Biochemist: The surface at issue is a largely helical face of the regulator of nucleoside diphosphate kinase from Hyphomicrobium. It mixes acidic, basic and greasy side chains, and a nanobody covers it with all three of its binding loops (CDRs). Numbering runs sequentially along each chain, not by an antibody scheme.
Target sequence: MLFHPVSEALPQIFVSENEERSLFTLATAADLTQRSRDAAQSLLRELERAHVVSEEKVPRNVVRMNSRVEFVLDDTNRRRVEIVYPRDADIDAGKISILTPVGAALFGLSAGQMMMLQGNDGRPHKLRVISVVQRSTSS
Starting nanobody: QVQLVESGGGLVQPGRSLRLSCAASGYTISRASLAWYRQAPGKQRELVASITRYFPPKYADSVKGRFTISRDNGKNTVYLQMNSLKPEDTAVYYCNVGWNQYWGQGTQVTVSS

The predicted pose of the binder on its target:
């Protein structure tokens, strides 16, 4: 679950028009069926505040579906994940669902940005994005 | 600062109509999820009606056919038209935007003979 830090505004996030529609539909359905409800509502709130752009105008350092993301958890735990739709989740392959606290928190962030989330342990955690690699664009 | 101001509540006889308004400031409702909830004394808050993008409006079974949720993006205002009011509709009605993120203070609706 995402929340507002007392001293900081939420970072600006970007989403393509196509991904906004597909993720909004996915998250609304998940919320209505009460599956992954907290993550679905967090994602829906982010999508409603996001800067929506055409596909070609999404900055290359923004977390998108199927992006490979390196981030730091709580200033010490460096992790690498790929953000996927729930059907494609595979923890052993490092693929995390968009409908998880981490997936929802990372989506739309740019490299260098950070976000606070409430973890499954009920405590706040800090995510900071280090790098983003788009799946369809290898360099 | 986001503010939601409900109005239009009151005391009415059964069978009559009321229109609730929720004027938003500091938050643009055109892309937002919009909902009305109600809470009667001693009961839990319940969803009455909602609008979300890409889906048809949703209503509680107890109000289907009688209540209509709508919005006016130009006035940044959401409405609840309540027809054929019943004593069971007596409650404080709350406007909600942003998937439970922002709430109004509520407006009392009392339906009594």
């Amino acid at each position: 679950m995402l929340f507002h830090p007392v001293s900081e505004a939420l970072p600006q996030i970007f989403v393509s028009e196509n991904e906004e529609r597909s993720l909004f539909t996915l998250a609304t359905a998940a919320d209505l069926t009460q599956r992954s409800r907290d993550a679905a509502q967090s994602l829906l709130r982010e999508l409603e505040r996001a800067h929506v752009v055409s596909e070609e105008k999404v900055p290359r350092n923004v977390v998108r579906m199927n992006s490979r993301v390196e981030f730091v958890l709580d200033d010490t735990n460096r992790r690498r994940v790929e953000i996927v739709y729930p059907r494609d989740a595979d923890i052993d392959a490092g693929k995390i669902s968009i409908l998880t606290p981490v997936g929802a928190a990372l989506f739309g962030l740019s490299a260098g940005q950070m976000m606070m989330l409430q973890g499954n342990d009920g405590r706040p955690h800090k995510l900071r994005v280090i790098s983003v690699v788009q799946r369809s664009t290898s360099s | 600062q986001v503010q939601l101001v409900e109005s239009g509540g009151g005391l009415v006889q059964p069978g009559r109509s009321l229109r609730l308004s929720c004027a938003a400031s500091g938050y643009t409702i055109s892309r937002a999820s919009l909902a009305w909830y109600r809470q009667a004394p001693g009961k839990q808050r319940e969803l009455v009606a909602s609008i979300t993008r890409y889906f048809p409006p949703k209503y509680a079974d107890s109000v289907k056919g009688r209540f209509t949720i709508s919005r006016d993006n130009g006035k940044n205002t959401v409405y609840l038209q309540m027809n054929s009011l019943k004593p069971e509709d007596t409650a404080v009605y709350y406007c909600n935007v942003g998937w439970n993120q922002y709430w109004g203070q509520g407006t009392q609706v009392t339906v009594s003979s």
What holds the two together at the outset?

Structural biologist: Everything here, structures and outcomes alike, is computed; no assay stands behind it. In the starting model, the binder's R31 side chain hydrogen-bonds to the target's backbone at L47, E48 and A50. Binder R53 forms a salt bridge with target E20, and Y54 hydrogen-bonds to E20 while stacking against R21 and F24. Binder W99 sits on target F24 and L44 and also reaches E48.

Biochemist: The first step combines F55L in CDR2 with Q101R in CDR3. How does it fare?

Structural biologist: The calculation neither favors nor disfavors it, so the template stays as it was. F55 lies against target T25 and T28, while L55 only grazes T28. At 101, arginine rests on target R45 much as glutamine does. The smaller contact at 55 seems to matter little, perhaps because it lies at the edge, though the pair was tested together.

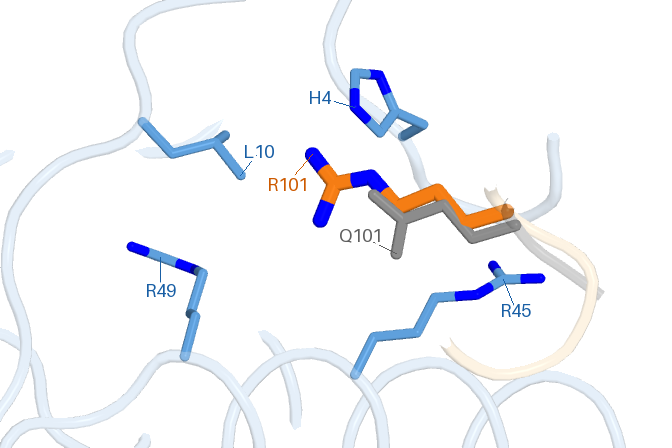
Close-up of Q101R, with the old side chain in gray, the new one in orange and target residues H4, L10, R45 and R49 in blue. Only one of the repeated predictions is pictured each time, with dashes for its possible hydrogen bonds; only those that persist from model to model count as bonds in the text.

Biochemist: Next come A32G in CDR1, Y54V in CDR2 and G98S in CDR3.

Structural biologist: This step is disfavored by the calculation, and the template is kept. Y54 gives a hydrogen bond to target E20 and an aromatic surface for R21 and F24. Valine has neither a polar group nor a ring, which may be part of the problem. The model finds no dependable pose for the variant, so the three substitutions can't be separated.

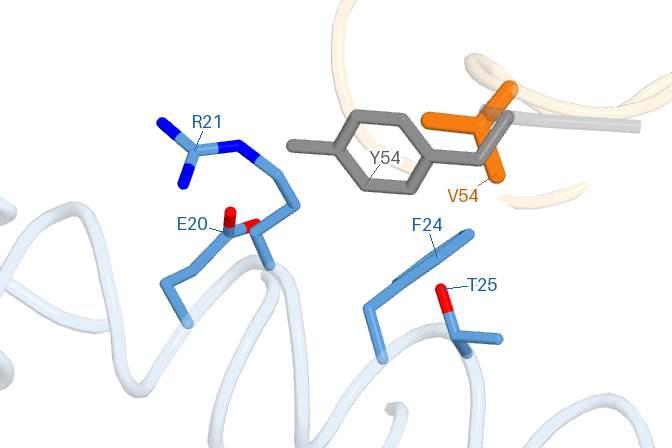
Close-up of Y54V, with target residues E20, R21, F24 and T25.

Biochemist: What about R31Q, T52I and R53G together?

Structural biologist: Strongly disfavored; the template doesn't change. R31 holds the target backbone around E48, and R53 pairs with E20. The step removes two positive charges from beside an acidic patch, a likely reason for the large drop. T52, which sits on target F24, changes too, and the variant's pose is unreliable, so the blame stays shared.

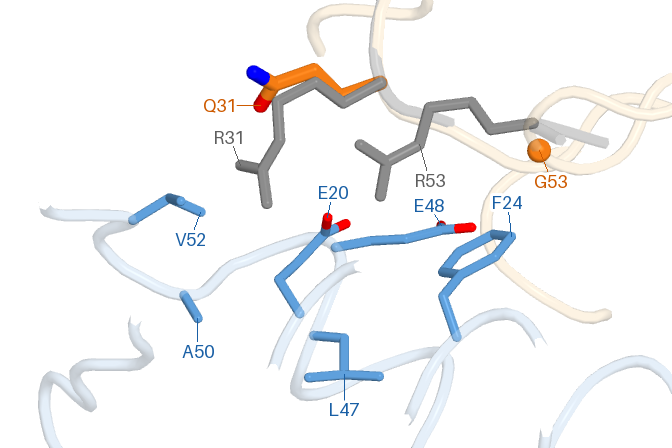
Close-up of R31Q and R53G, with the variant laid onto the earlier design's pose and target residues E20, F24, L47, E48, A50 and V52.

Biochemist: Now K58R in CDR2, with G98S in CDR3.

Structural biologist: The calculation favors this one, and both substitutions enter the template. K58 only brushes target L32, whereas R58 lies against it. G98 has slight contact with R45 and E48; S98 hydrogen-bonds to E48 and, through its own backbone, to R45. Nearby, W99 and N100 both pick up contact with Q41. Serine's hydroxyl plausibly helps at this polar spot, but neither substitution is isolated.

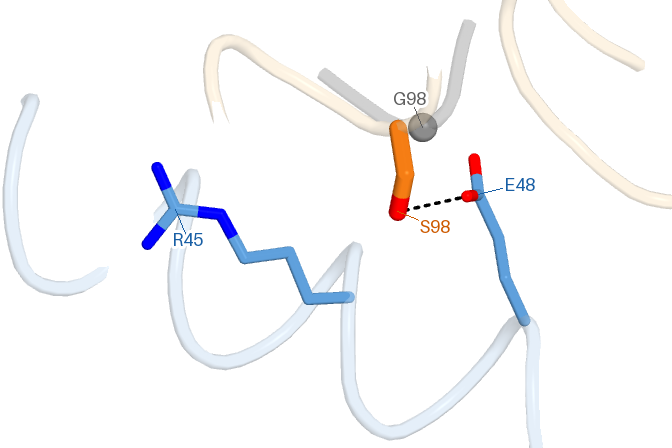
Close-up of G98S, with target residues R45 and E48.

Biochemist: Take R31Q again, this time with A32H and N100Y.

Structural biologist: The calculation disfavors it by a wide margin, so the template stands. R31 is the binder's link to the target backbone at L47, E48 and A50, A32 is a small residue beside E48, and N100 hydrogen-bonds to Q41. Glutamine gives up R31's charge next to E48, which may contribute. With no trustworthy pose, the new side chains can't be placed.

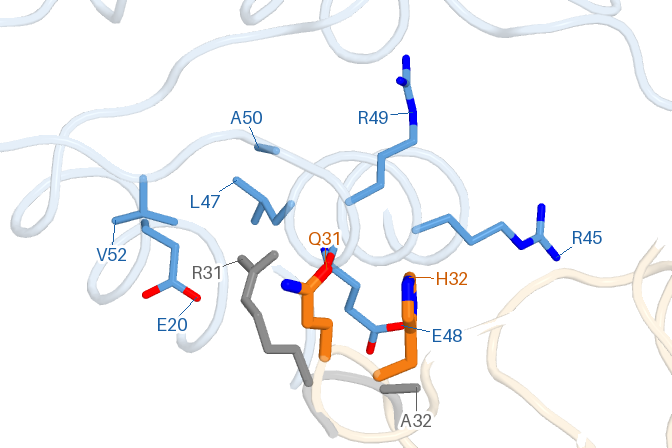
Close-up of R31Q and A32H, with the variant laid onto the earlier design's pose and target residues E20, R45, L47, E48, R49, A50 and V52.

Biochemist: Suppose Y27R and R31Y are made together, moving the arginine within CDR1.

Structural biologist: That is heavily disfavored, and neither is carried forward. Y27 merely grazes target E48 in the template, and R27 finds no lasting partner here. Y31 keeps only a light touch on E48, losing the hydrogen bonds R31 makes to the target backbone. Tyrosine's lack of positive charge is a plausible cause; an arginine at 27 doesn't make up for it.

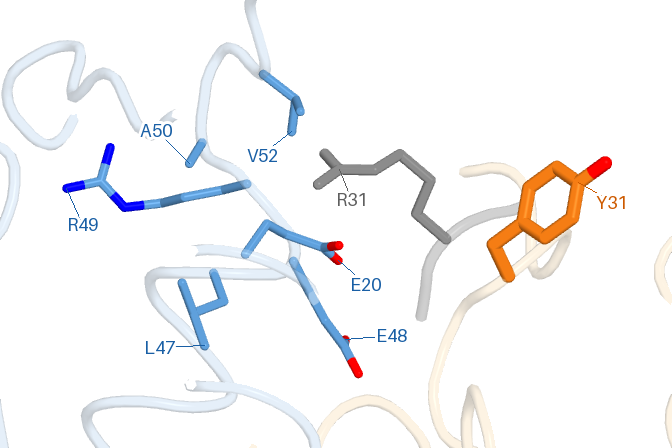
Close-up of R31Y, with target residues E20, L47, E48, R49, A50 and V52.

Biochemist: And A32H, S98D and N100T?

Structural biologist: Again the calculation disfavors the step strongly, and the template is unchanged. S98 bonds to target E48 and R45, and N100 to Q41. Aspartate at 98 would put a negative charge near E48, so repulsion is a reasonable suspicion. The pose is too uncertain to confirm it or to clear the other two.

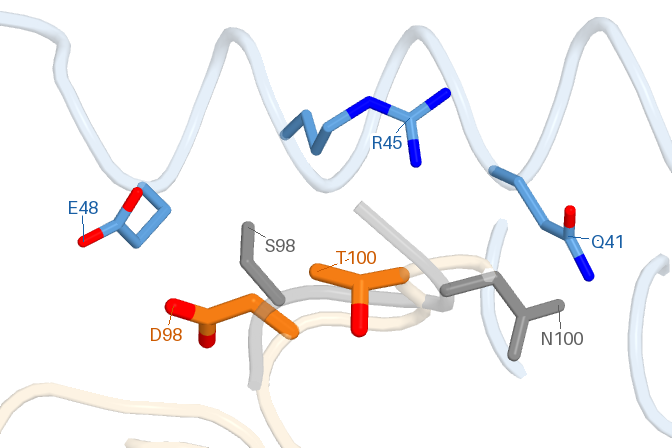
Close-up of S98D and N100T, with target residues Q41, R45 and E48.

Biochemist: Then R31M, R53N and N100Q.

Structural biologist: Disfavored, and by a large margin; the template remains. Both arginines become uncharged, so R53's salt bridge with target E20 can't survive, nor can R31's charge beside E48. That loss probably weighs most, but N100, a partner of Q41, is altered as well and no reliable pose emerges.

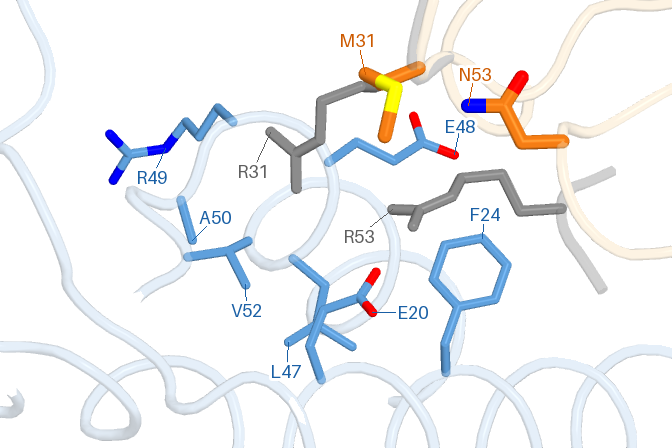
Close-up of R31M and R53N, with the variant laid onto the earlier design's pose and target residues E20, F24, L47, E48, R49, A50 and V52.

Biochemist: The next set is A32S and S33R in CDR1, plus Y54W in CDR2.

Structural biologist: All three join the template, because the calculation favors the step. S32 gains a hydrogen bond to target E48. R33 keeps the backbone hydrogen bond to E48 but not the one from the serine side chain. W54 gives up tyrosine's hydrogen bond to E20 yet still covers E20, R21 and F24. R31 adds a salt bridge with E20, while R53 keeps its own but moves off F24. More polar and charged pairing with the acidic residues may explain the gain, with credit shared.

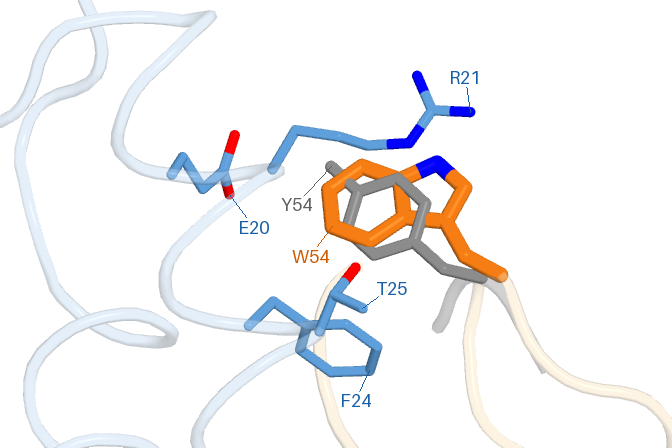
Close-up of Y54W, with target residues E20, R21, F24 and T25.

Biochemist: How about S32G with S98L?

Structural biologist: It is strongly disfavored, so both serines stay. Each serine hydrogen-bonds to target E48; glycine barely meets it, and leucine only lies against it and R45. Some contacts actually appear, including hydrogen bonds from Y27 to E48 and from Q101 to R45, but R31 no longer rests on E48. Losing two hydroxyls beside a charged residue is a fair explanation, though not a complete one.

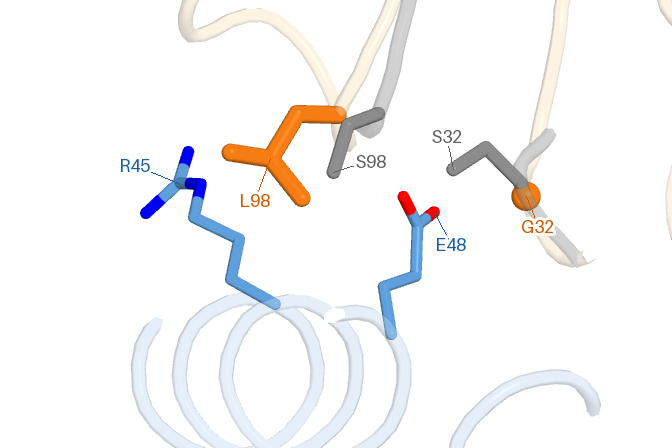
Close-up of S98L and S32G, with target residues R45 and E48.

Biochemist: Consider Y27R, T52N and F55V.

Structural biologist: The calculation favors this combination, and the template takes on all three. R27 now forms a salt bridge with target E48, where Y27 only grazes it. N52 stays against F24 as T52 did. V55 trades F55's contact with T28 for a faint one with F24, and W99 now also touches R45. The new charge pair is the clearest gain, though no substitution is tested alone.

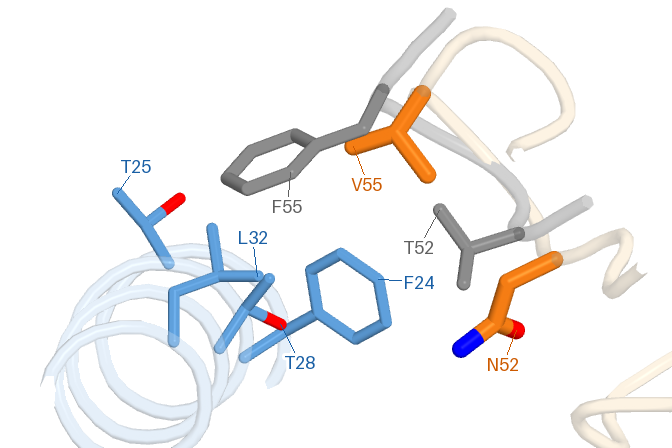
Close-up of F55V and T52N, with target residues F24, T25, T28 and L32.

Biochemist: What follows from R27Y, S98G and Q101R?

Structural biologist: The calculation disfavors the step, and the template keeps R27, S98 and Q101. Y27 and G98 make only slight contact with target E48, replacing a salt bridge and a hydrogen bond. R101 gains a salt bridge with E46 but sits near the like-charged R45 and R49. Weaker pairing with E48 probably outweighs the new one, but the contributions can't be split.

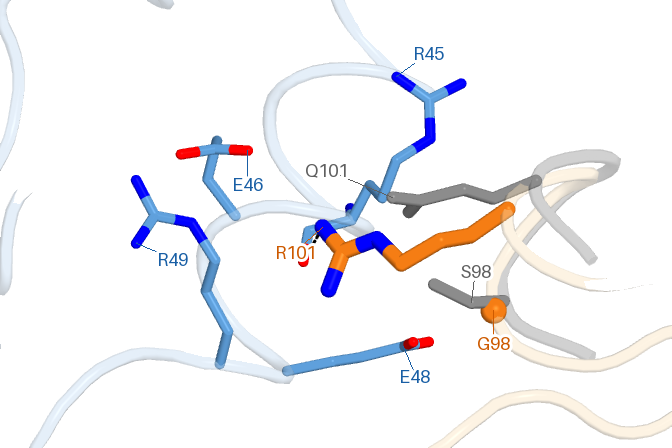
Close-up of Q101R and S98G, with target residues R45, E46, E48 and R49.

Biochemist: R27S, N52K and R53E come next.

Structural biologist: Strongly disfavored, and the template holds. R27 pairs with target E48 and R53 with E20. Serine drops the first charge, and glutamate at 53 reverses the second, setting acid against acid. That is a likely source of trouble, but N52K also alters the residue on F24, and the pose is undependable.

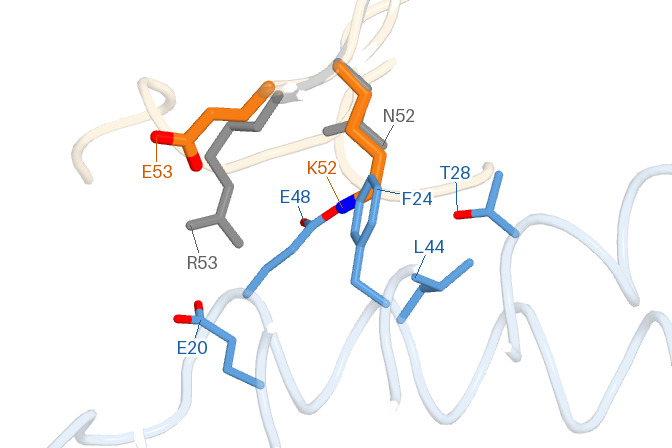
Close-up of N52K and R53E, with the variant laid onto the earlier design's pose and target residues E20, F24, T28, L44 and E48.

Biochemist: Now S32D, R58L and S98T.

Structural biologist: The verdict is strongly disfavored; nothing carries forward. S32 and S98 both hydrogen-bond to target E48, and R58 lightly touches L32. Aspartate at 32 would bring a second negative charge toward E48, a plausible penalty. Without a settled pose, the parts played by leucine and threonine remain open.

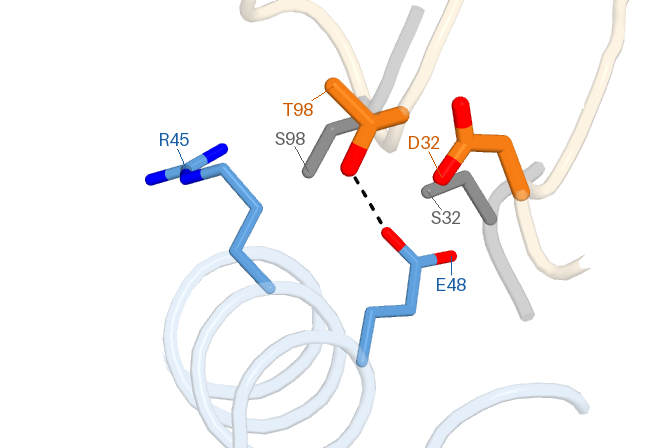
Close-up of S98T and S32D, with target residues R45 and E48.

Biochemist: And R27A, N52I and S98T?

Structural biologist: This too is disfavored by a large margin, leaving the template intact. I52 touches more of the target, reaching F24, T28 and L44, T98 keeps the hydrogen bond to E48, and R58 gains a salt bridge with D31. But A27 loses the salt bridge with E48, S32 loses its hydrogen bond there, and W99 and Q101 lose contacts with R45. Added greasy contact apparently doesn't repay the lost polar ones.

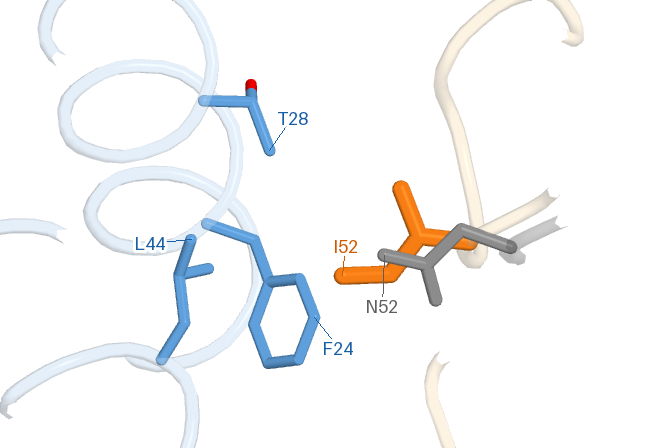
Close-up of N52I, with target residues F24, T28 and L44.

Biochemist: What of R31Y, S98D and N100D?

Structural biologist: The calculation strongly disfavors it, and the template stays. R31 pairs with target E20 and holds the backbone at L47, E48 and A50; tyrosine can't replace its charge. Aspartates at 98 and 100 add negative charge to a loop that lies near E48. Either change could hurt, and the uncertain pose doesn't say which dominates.

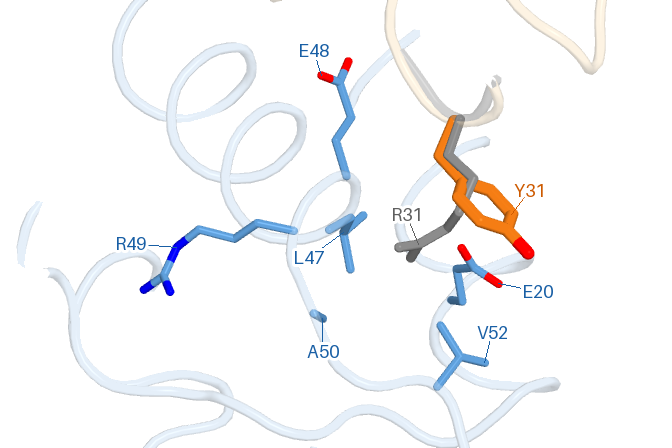
Close-up of R31Y, with the variant laid onto the earlier design's pose and target residues E20, L47, E48, R49, A50 and V52.

Biochemist: Which design ends up best, then?

Structural biologist: The template from the step with Y27R, T52N and F55V, which the calculation favors strongly over the starting nanobody. It also carries K58R, G98S, A32S, S33R and Y54W, and its modelled interface is confident.
Best design: QVQLVESGGGLVQPGRSLRLSCAASGRTISRSRLAWYRQAPGKQRELVASINRWVPPRYADSVKGRFTISRDNGKNTVYLQMNSLKPEDTAVYYCNVSWNQYWGQGTQVTVSS

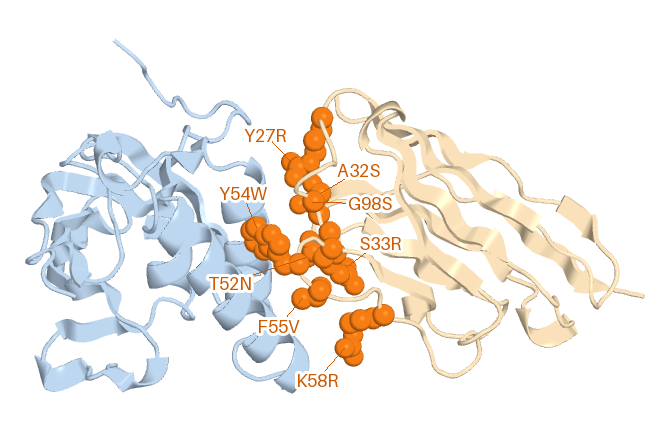
The whole final complex, with the target in pale blue, the binder in pale orange and the side chains that differ from the start as orange spheres.

Biochemist: So what does this target want from a binder?

Structural biologist: The predictions favor positive charge facing its acidic residues: R31 and R53 toward E20, with R31 also holding the backbone around E48, and R27 toward E48. Every replacement tried at 31 or 53 belongs to a strongly disfavored step, though always with company. R27 helps only in sets that keep R31.

Small hydroxyl residues suit 32 and 98, beside E48. Acids, and bulkier histidine at 32 or leucine at 98, appear only in disfavored steps. Threonine at 98 does too, even where it keeps the hydrogen bond, so its own effect is unclear.

A broad aromatic at 54 suits R21 and F24, and W99, never varied, spans L44 and R45. Asparagine at 52 is enough against F24; isoleucine brings no visible benefit. Asparagine is also the safer choice at 100, since every alternative sits in a strongly disfavored set. Position 55 looks tolerant, and arginine at 101 earns nothing clear. Above all, avoid trading the charged and polar contacts with E20 and E48 for grease, or placing acids beside them.